A valine near the end of the target's chain offers a binder two kinds of grip: a strand backbone to hydrogen-bond with and a greasy side chain to lean against. The target is aspartate 1-decarboxylase, and the binder is a nanobody. All the structures and binding effects described here are predictions, and none has been measured.

Target sequence: MLRIQLKSKIHRATVTDSNIHYEGSITIPEDLMEAADIWNGEKVLVTSVTSGNRLETYVIPAPRGSGQIIVNGAAAHLINQGQIVTIMAFGLSDQPITPKRLLMNERNEIVNTTVV

Starting nanobody: QVQLVESGGGSVQAGGSLRLSCAASGNASSLNLMGWFRQGPGKEREGVASIIREYDIAYYTDSVKGRFTISQDNAKNTIYLQMNSLKPEDTAMYFCAGTSSHEFGPHDAETMEYWGRGTQVTVSS

Modelled complex:
Amino acid sequence: MLRIQLKSKIHRATVTDSNIHYEGSITIPEDLMEAADIWNGEKVLVTSVTSGNRLETYVIPAPRGSGQIIVNGAAAHLINQGQIVTIMAFGLSDQPITPKRLLMNERNEIVNTTVV
Amino acid sequence: QVQLVESGGGSVQAGGSLRLSCAASGNASSLNLMGWFRQGPGKEREGVASIIREYDIAYYTDSVKGRFTISQDNAKNTIYLQMNSLKPEDTAMYFCAGTSSHEFGPHDAETMEYWGRGTQVTVSS
């Protein structure tokens, strides 16, 4: 039996910008995508520690090392610049997944790489 | 245990370049993060640059961003600091540091387990 399981988590990232006029997505730096095992176009759940809002969207890349995390489209009404978010991706597998988990500081730098 | 040995320090004129090396020995493959710190005359030790080895992800303090580049050679368990456009305020003892912990501050000396003895960099005006 296949089970939906946490595969990737970027914890306590800071939204650096928001663009209501762009197509719905979340922009994430390529280096963070690689470290969290998230692909271009992958579906993610975004939850705000700041507002309590949550949304589902897909990921598009920002330049490696930019530290930019941008909420695009209608989602920007719910989660926008300055909010602290958790970004999660889920996998479908009949085997347990060991997720890639990253903790961010306020500059969107990785400060914990523990897999839990 | 892990031993860290820096090399490549010296004296240069402002605008010049130097390349520092830090070779790790012992159980060096256990290090998750390695980096460079510096301590200038009469100043506290501060972070300069660090690298998360598995992902080859580099972080820099603002004062060196765009001028310094950290890199690694995993085959030699060595990290490098290419220092370009050097300024007199870059004059310091430069220390290599590392930790095997998965929990760290990229520029936080308190999270580092291992330290080198340092190499002096002097930039004259």

Residues are numbered sequentially along each chain, not by an antibody scheme. That valine is target V111, and the nanobody's CDR3 loop runs alongside it. Binder F104 pairs its backbone with V111, binder E103 rests on target N112, and binder H102 pairs with target T113. From CDR2, I52, Y55, I57 and Y59 lie against target I110, A35, D31 and E109 respectively, while E54 forms a salt bridge with target K100.

Each candidate is built on the current lead, the best design so far, and compared with it. Mutations always refer to the binder.

## Candidate 1: H102T+E103L

With H102T+E103L in CDR3, the nanobody is much less likely to bind, by the model. In the lead, H102 holds target T113 through both backbone and side chain, and E103 lies against target N112. Threonine shortens the first side chain, and leucine makes the second nonpolar. The variant cannot be placed reliably on the target, so its contacts are unknown and neither mutation can be singled out. The starting design remains the lead.

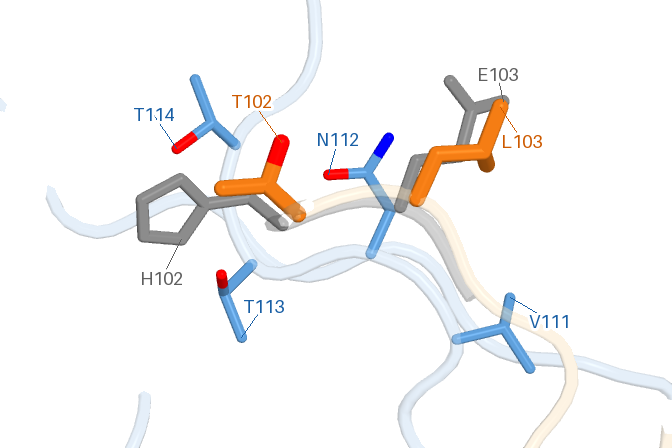
H102T+E103L near target V111, N112, T113 and T114, with old side chains in gray, new ones in orange and target residues in blue. These views use one predicted model apiece and draw its polar contacts as dashes; the discussion ignores those that don't recur across predictions.

## Candidate 2: F104W+P106V

F104W+P106V is predicted to diminish binding sharply. F104 normally sits on target V111, while P106 only grazes target E109, I110 and V111. No dependable binding geometry emerges for the variant. A bulkier ring might not fit, or losing a rigid proline might loosen CDR3, and this pair cannot separate those explanations. It is set aside.

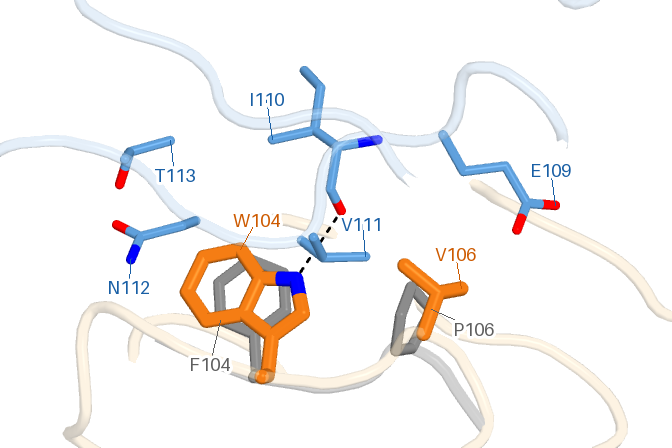
F104W+P106V beside the target stretch from E109 to T113.

## Candidate 3: E103R+E110S

Predicted affinity is higher with E103R+E110S. Arginine at 103 rests on target N112 just as glutamate does, and binder position 110, also in CDR3, makes no lasting target contact before or after. The contacts therefore don't explain the gain. A less negative loop may suit a site that includes acidic target E109, though either mutation could be responsible. Both go into the new lead.

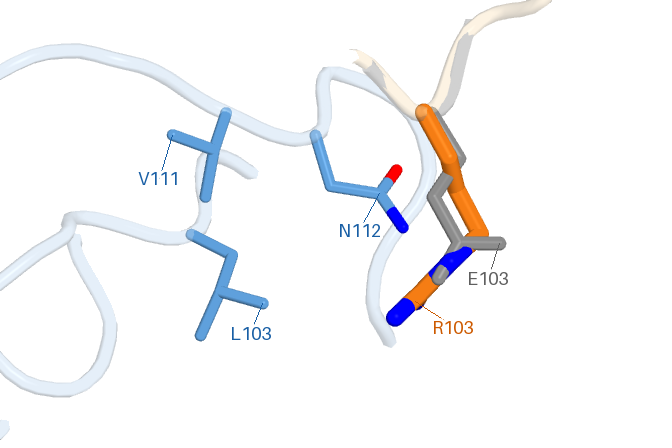
E103R with target L103, V111 and N112.

## Candidate 4: I57Y

For I57Y in CDR2, the predicted effect is negative. Isoleucine touches target D31, and the larger tyrosine keeps that contact while reaching target I110. Binder Y55 also gains contact with target K100 and T113, and binder Y59 settles against target I110. The extra contact brings no benefit, perhaps because accommodating the ring strains the loop. The lead keeps I57.

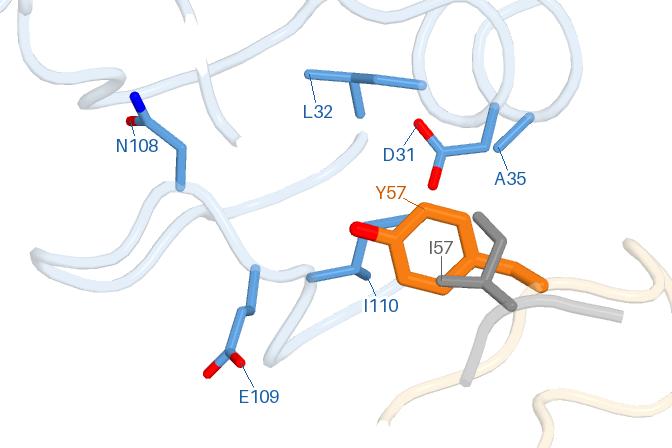
I57Y among target D31, L32, A35, E109 and I110.

## Candidate 5: R103D

The R103D variant is expected to be a much weaker binder. A long, positive side chain lying on target N112 becomes short and negative, and the nanobody's placement turns uncertain. Charge is probably only part of the story, since the starting glutamate still sits against N112. Aspartate's shorter reach may matter too. R103 stays.

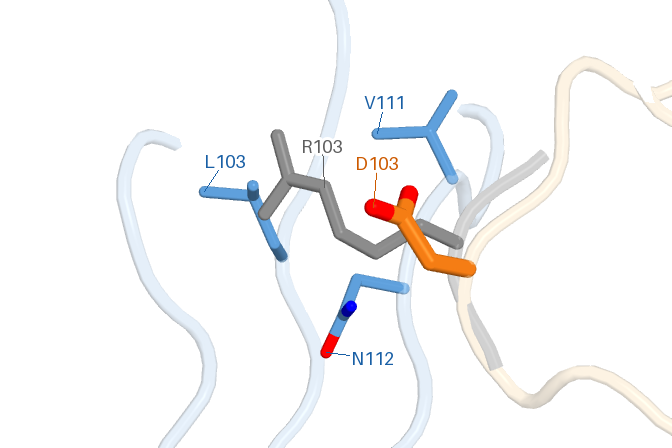
R103D next to target L103, V111 and N112.

## Candidate 6: H107R

H107R, further along CDR3, is predicted to boost binding. Histidine hardly reaches target E109, whereas the longer, positively charged arginine forms a salt bridge with it. The new side chain also comes close to the target's own R107, a like charge, but the attraction appears to outweigh that repulsion. H107R joins the current lead.

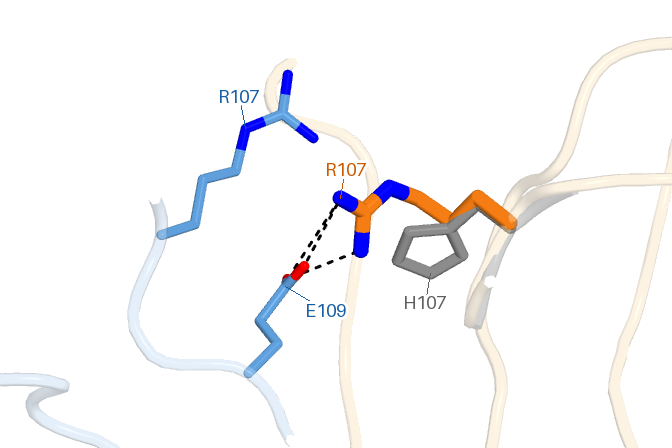
Binder H107R facing target R107 and E109.

## Candidate 7: R107T

With R107T, predicted affinity is lower. Short, neutral threonine has no persistent contact with the target, so both the salt bridge to target E109 and the close approach to target R107 disappear. Binder H102 gains some packing against target T113, apparently too little to compensate. The lead keeps its arginine.

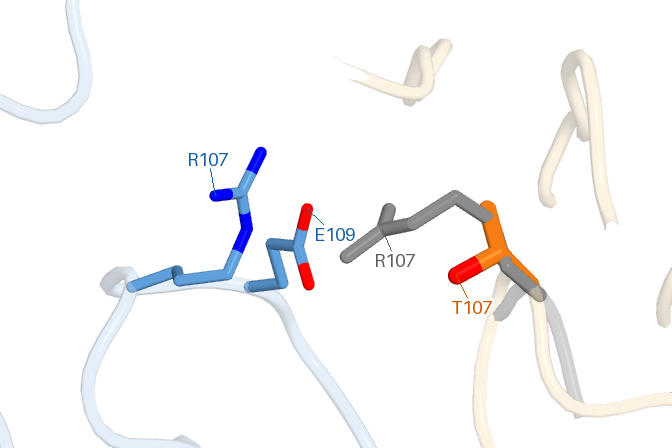
Binder R107T opposite target R107 and E109.

## Candidate 8: F104Y+R107Y

The predicted effect of F104Y+R107Y is strongly negative. Tyrosine at 104 preserves the backbone hydrogen bond and side-chain contact with target V111 but loses phenylalanine's contact with target T113. Tyrosine at 107 lies against target E109 and hydrogen-bonds to it, replacing a salt bridge with a neutral interaction. Either loss could contribute, and neither mutation is kept.

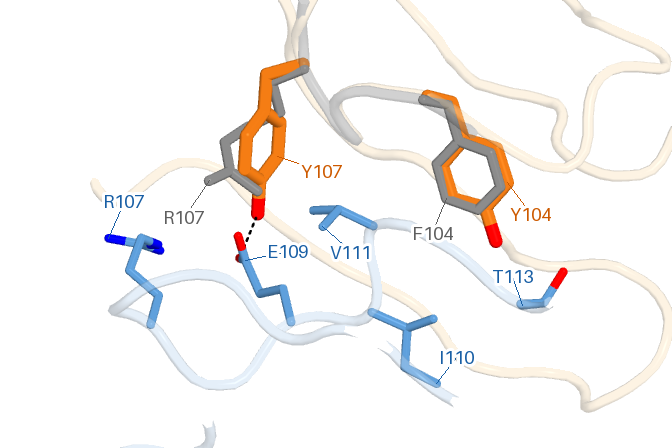
F104Y+R107Y with target R107, E109, I110, V111 and T113.

## Candidate 9: Y59N

Y59N in CDR2 makes the nanobody less likely to bind, by the model. The tyrosine lays its ring against target E109 and hydrogen-bonds to the backbone of target I110. Asparagine can form hydrogen bonds too, but it seems too short to make this one, and it only brushes E109. Y59 stays.

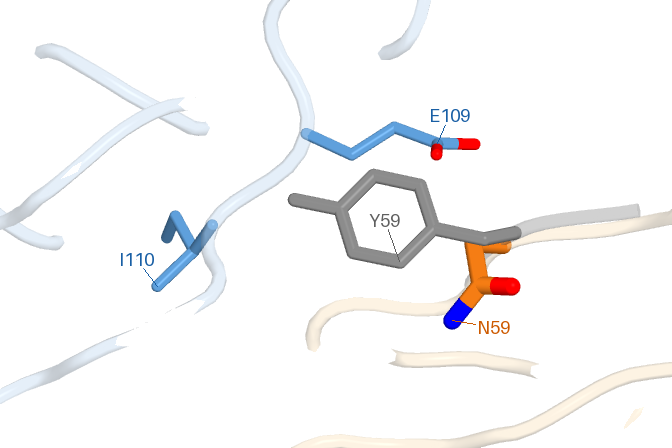
Y59N beside target E109 and I110.

## Candidate 10: Y55F+S100T

The Y55F+S100T variant is expected to be a stronger binder. In the lead, Y55 touches target A35 and T113, while phenylalanine keeps only the A35 contact. Dropping the hydroxyl may suit that nonpolar alanine on the target's helix. Binder position 100 in CDR3 stays out of regular contact as either serine or threonine, so any effect there is probably on loop shape. The credit cannot be divided, and both mutations are carried forward.

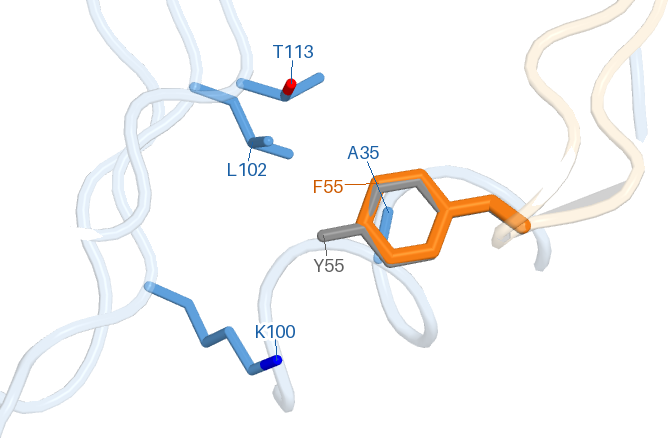
Y55F among target A35, K100, L102 and T113.

## Candidate 11: Y59R+F104E

Predicted affinity is far lower with Y59R+F104E. The pair removes the ring lying on target E109 and the ring covering target V111 and T113, and the resulting complex is too uncertain to read contacts from. Glutamate is a poor chemical match for valine, but losing tyrosine's bond to the target I110 backbone could matter as much. The lead is unchanged.

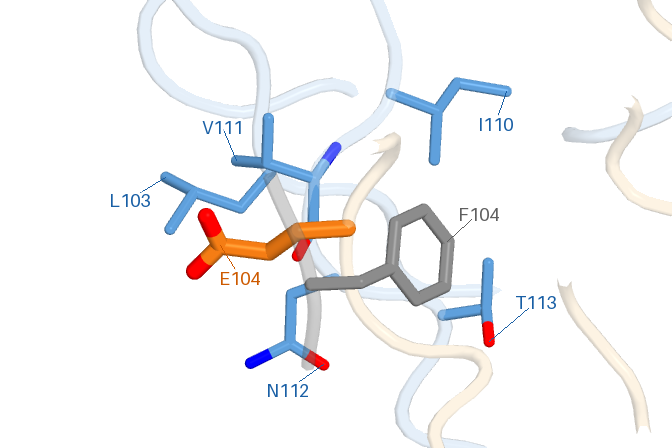
F104E, with the variant overlaid on the earlier design's pose, near target L103 and I110 through T113.

## Candidate 12: H102T

On its own, H102T is predicted to diminish binding. Threonine maintains the backbone pairing with target T113 but loses histidine's additional hydrogen bond to that residue. Contacts shift along CDR3: F104 meets target I110, G105 pairs with the target V111 backbone, and binder R107 leans on target E109, while P106 comes off V111. The new contacts seem not to repay the lost ones, so H102 stays.

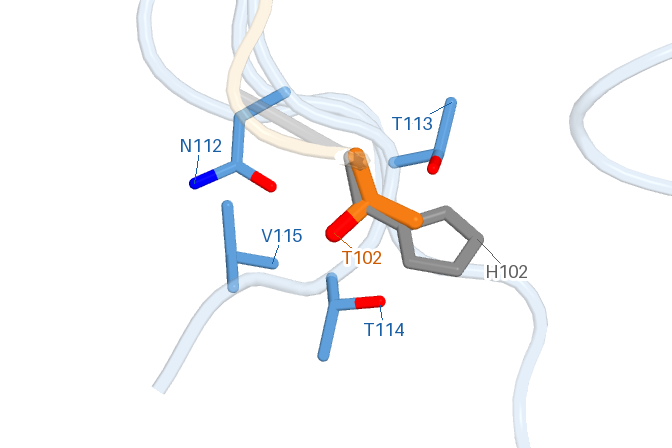
H102T alongside target N112, T113, T114 and V115.

## Candidate 13: Y59N

Y59N, now on the lead carrying F55 and T100, has a strongly negative predicted effect. As before, the bond to the target I110 backbone goes and only a faint touch on target E109 remains. This time binder P106 also loses its contact with target V111, which may account for the larger penalty. The mutation is dropped again.

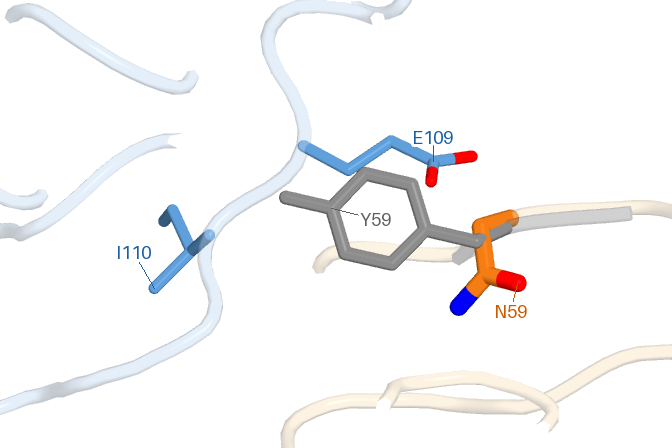
Y59N with target E109 and I110.

## Candidate 14: F104W

With F104W alone, the nanobody is more likely to bind, by the model. Tryptophan retains phenylalanine's backbone pairing with target V111 and its contact with target V111 and T113. It also adds a hydrogen bond to the backbone of target I110, which an indole NH can donate and a phenyl ring cannot. W104 enters the current lead. In hindsight, the trouble in candidate 2 probably comes from P106V or the combination, although the surrounding sequence differs too.

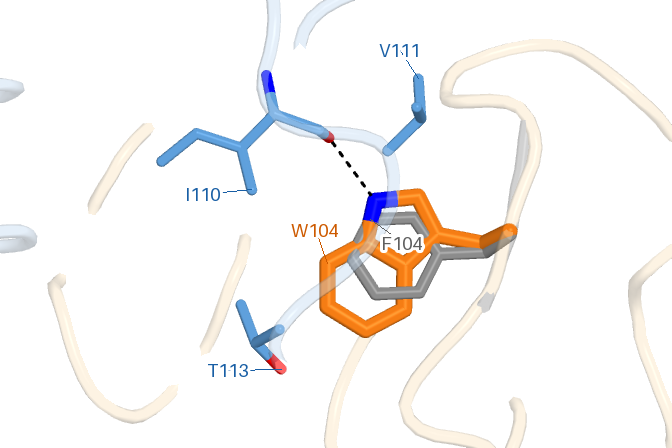
F104W against target I110, V111 and T113.

## Candidate 15: F55Q+H102I

F55Q+H102I is expected to give a far weaker binder. Polar glutamine replaces the ring on target A35, and isoleucine replaces the histidine whose side chain hydrogen-bonds to target T113. Each swap plausibly removes chemistry its partner favors, but with no trustworthy placement for the variant, the cause stays open. Neither is kept.

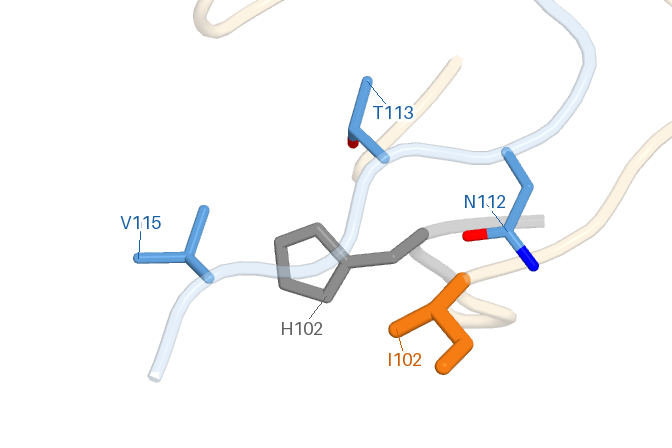
H102I near target N112, T113 and V115.

## Candidate 16: Y59S

Y59S is predicted to diminish binding greatly. Serine has a hydroxyl, as tyrosine does, yet it makes no bond to the target I110 backbone and scarcely meets target E109. Together with the asparagine results, this suggests that the ring matters both as a contact surface and as a spacer that positions the hydroxyl. The lead retains Y59.

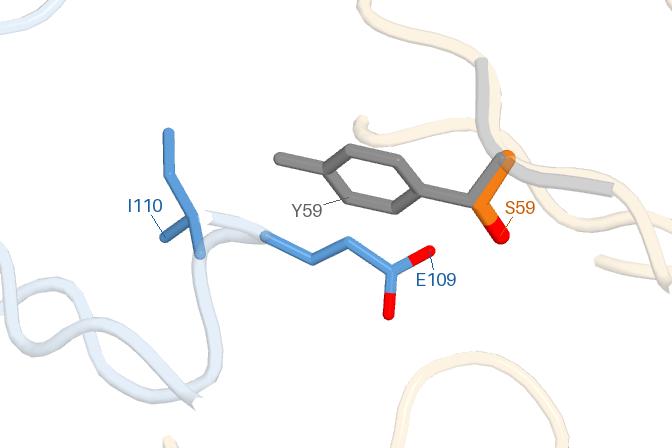
Y59S next to target E109 and I110.

## Candidate 17: R107K

With R107K, predicted affinity is much lower. Like arginine, lysine forms a salt bridge with target E109 and sits near target R107, so the local contacts don't explain the drop. Elsewhere, binder R103 loses its contact with target N112. Arginine's broad, flat charged group may support a loop arrangement that lysine does not. The arginine stays.

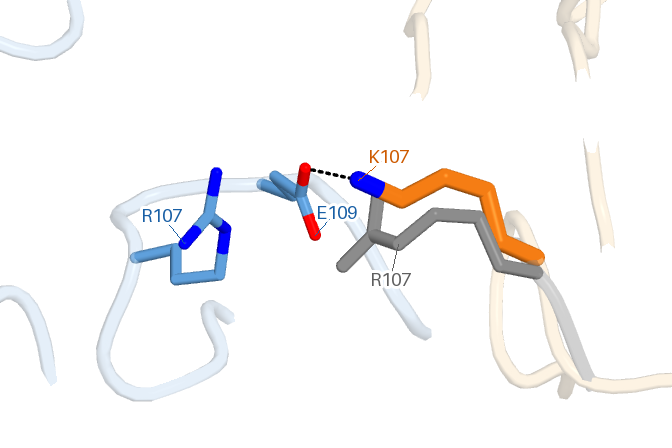
Binder R107K with target R107 and E109.

## What this target wants

The best design is candidate 14, which carries Y55F+S100T+E103R+F104W+H107R+E110S. It is expected to be a much stronger binder than the starting nanobody, and its interface is modelled with confidence.

Final nanobody: QVQLVESGGGSVQAGGSLRLSCAASGNASSLNLMGWFRQGPGKEREGVASIIREFDIAYYTDSVKGRFTISQDNAKNTIYLQMNSLKPEDTAMYFCAGTTSHRWGPRDASTMEYWGRGTQVTVSS

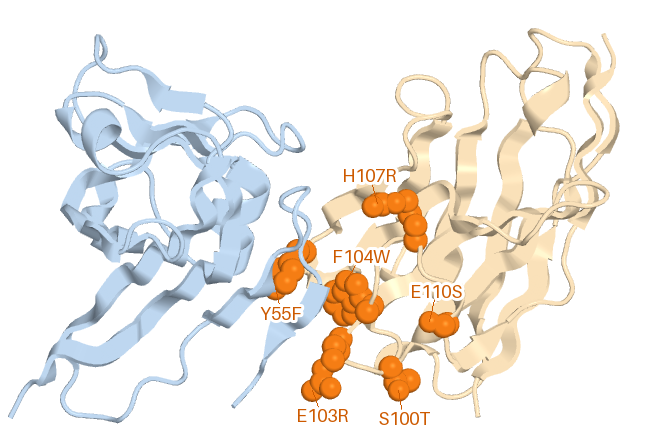
The whole final complex, with the target in pale blue, the binder in pale orange and side chains that differ from the start as orange spheres.

The predictions favor a CDR3 that pairs its backbone with the target strand from V111 to T113 and reinforces that pairing with side chains. Histidine at binder position 102 hydrogen-bonds to target T113, and tryptophan at 104 covers target V111 and T113 while bonding to the target I110 backbone. Arginine is the preferred residue among those tried at 103, beside target N112. Proline at 106 rests on target E109 and V111 and looks worth keeping, though it is never mutated alone.

At the target's loop, the model prefers tyrosine at binder position 59, long enough to reach the target I110 backbone, and specifically arginine at 107 to pair with target E109. Target R107 forms a salt bridge with the binder's framework D62, despite the nearby positive charges of binder K65 and R107. The remaining CDR2 contacts are made by nonpolar side chains: I52 on target I110, F55 on target A35 and I57 on target D31.

The predictions argue against short polar residues at binder position 59, tyrosine at 57, threonine at 102, aspartate at 103, and threonine or lysine at 107. Extra contact or a matching charge is not enough here, and the favored side chains appear to combine suitable chemistry with the length and shape to deliver it.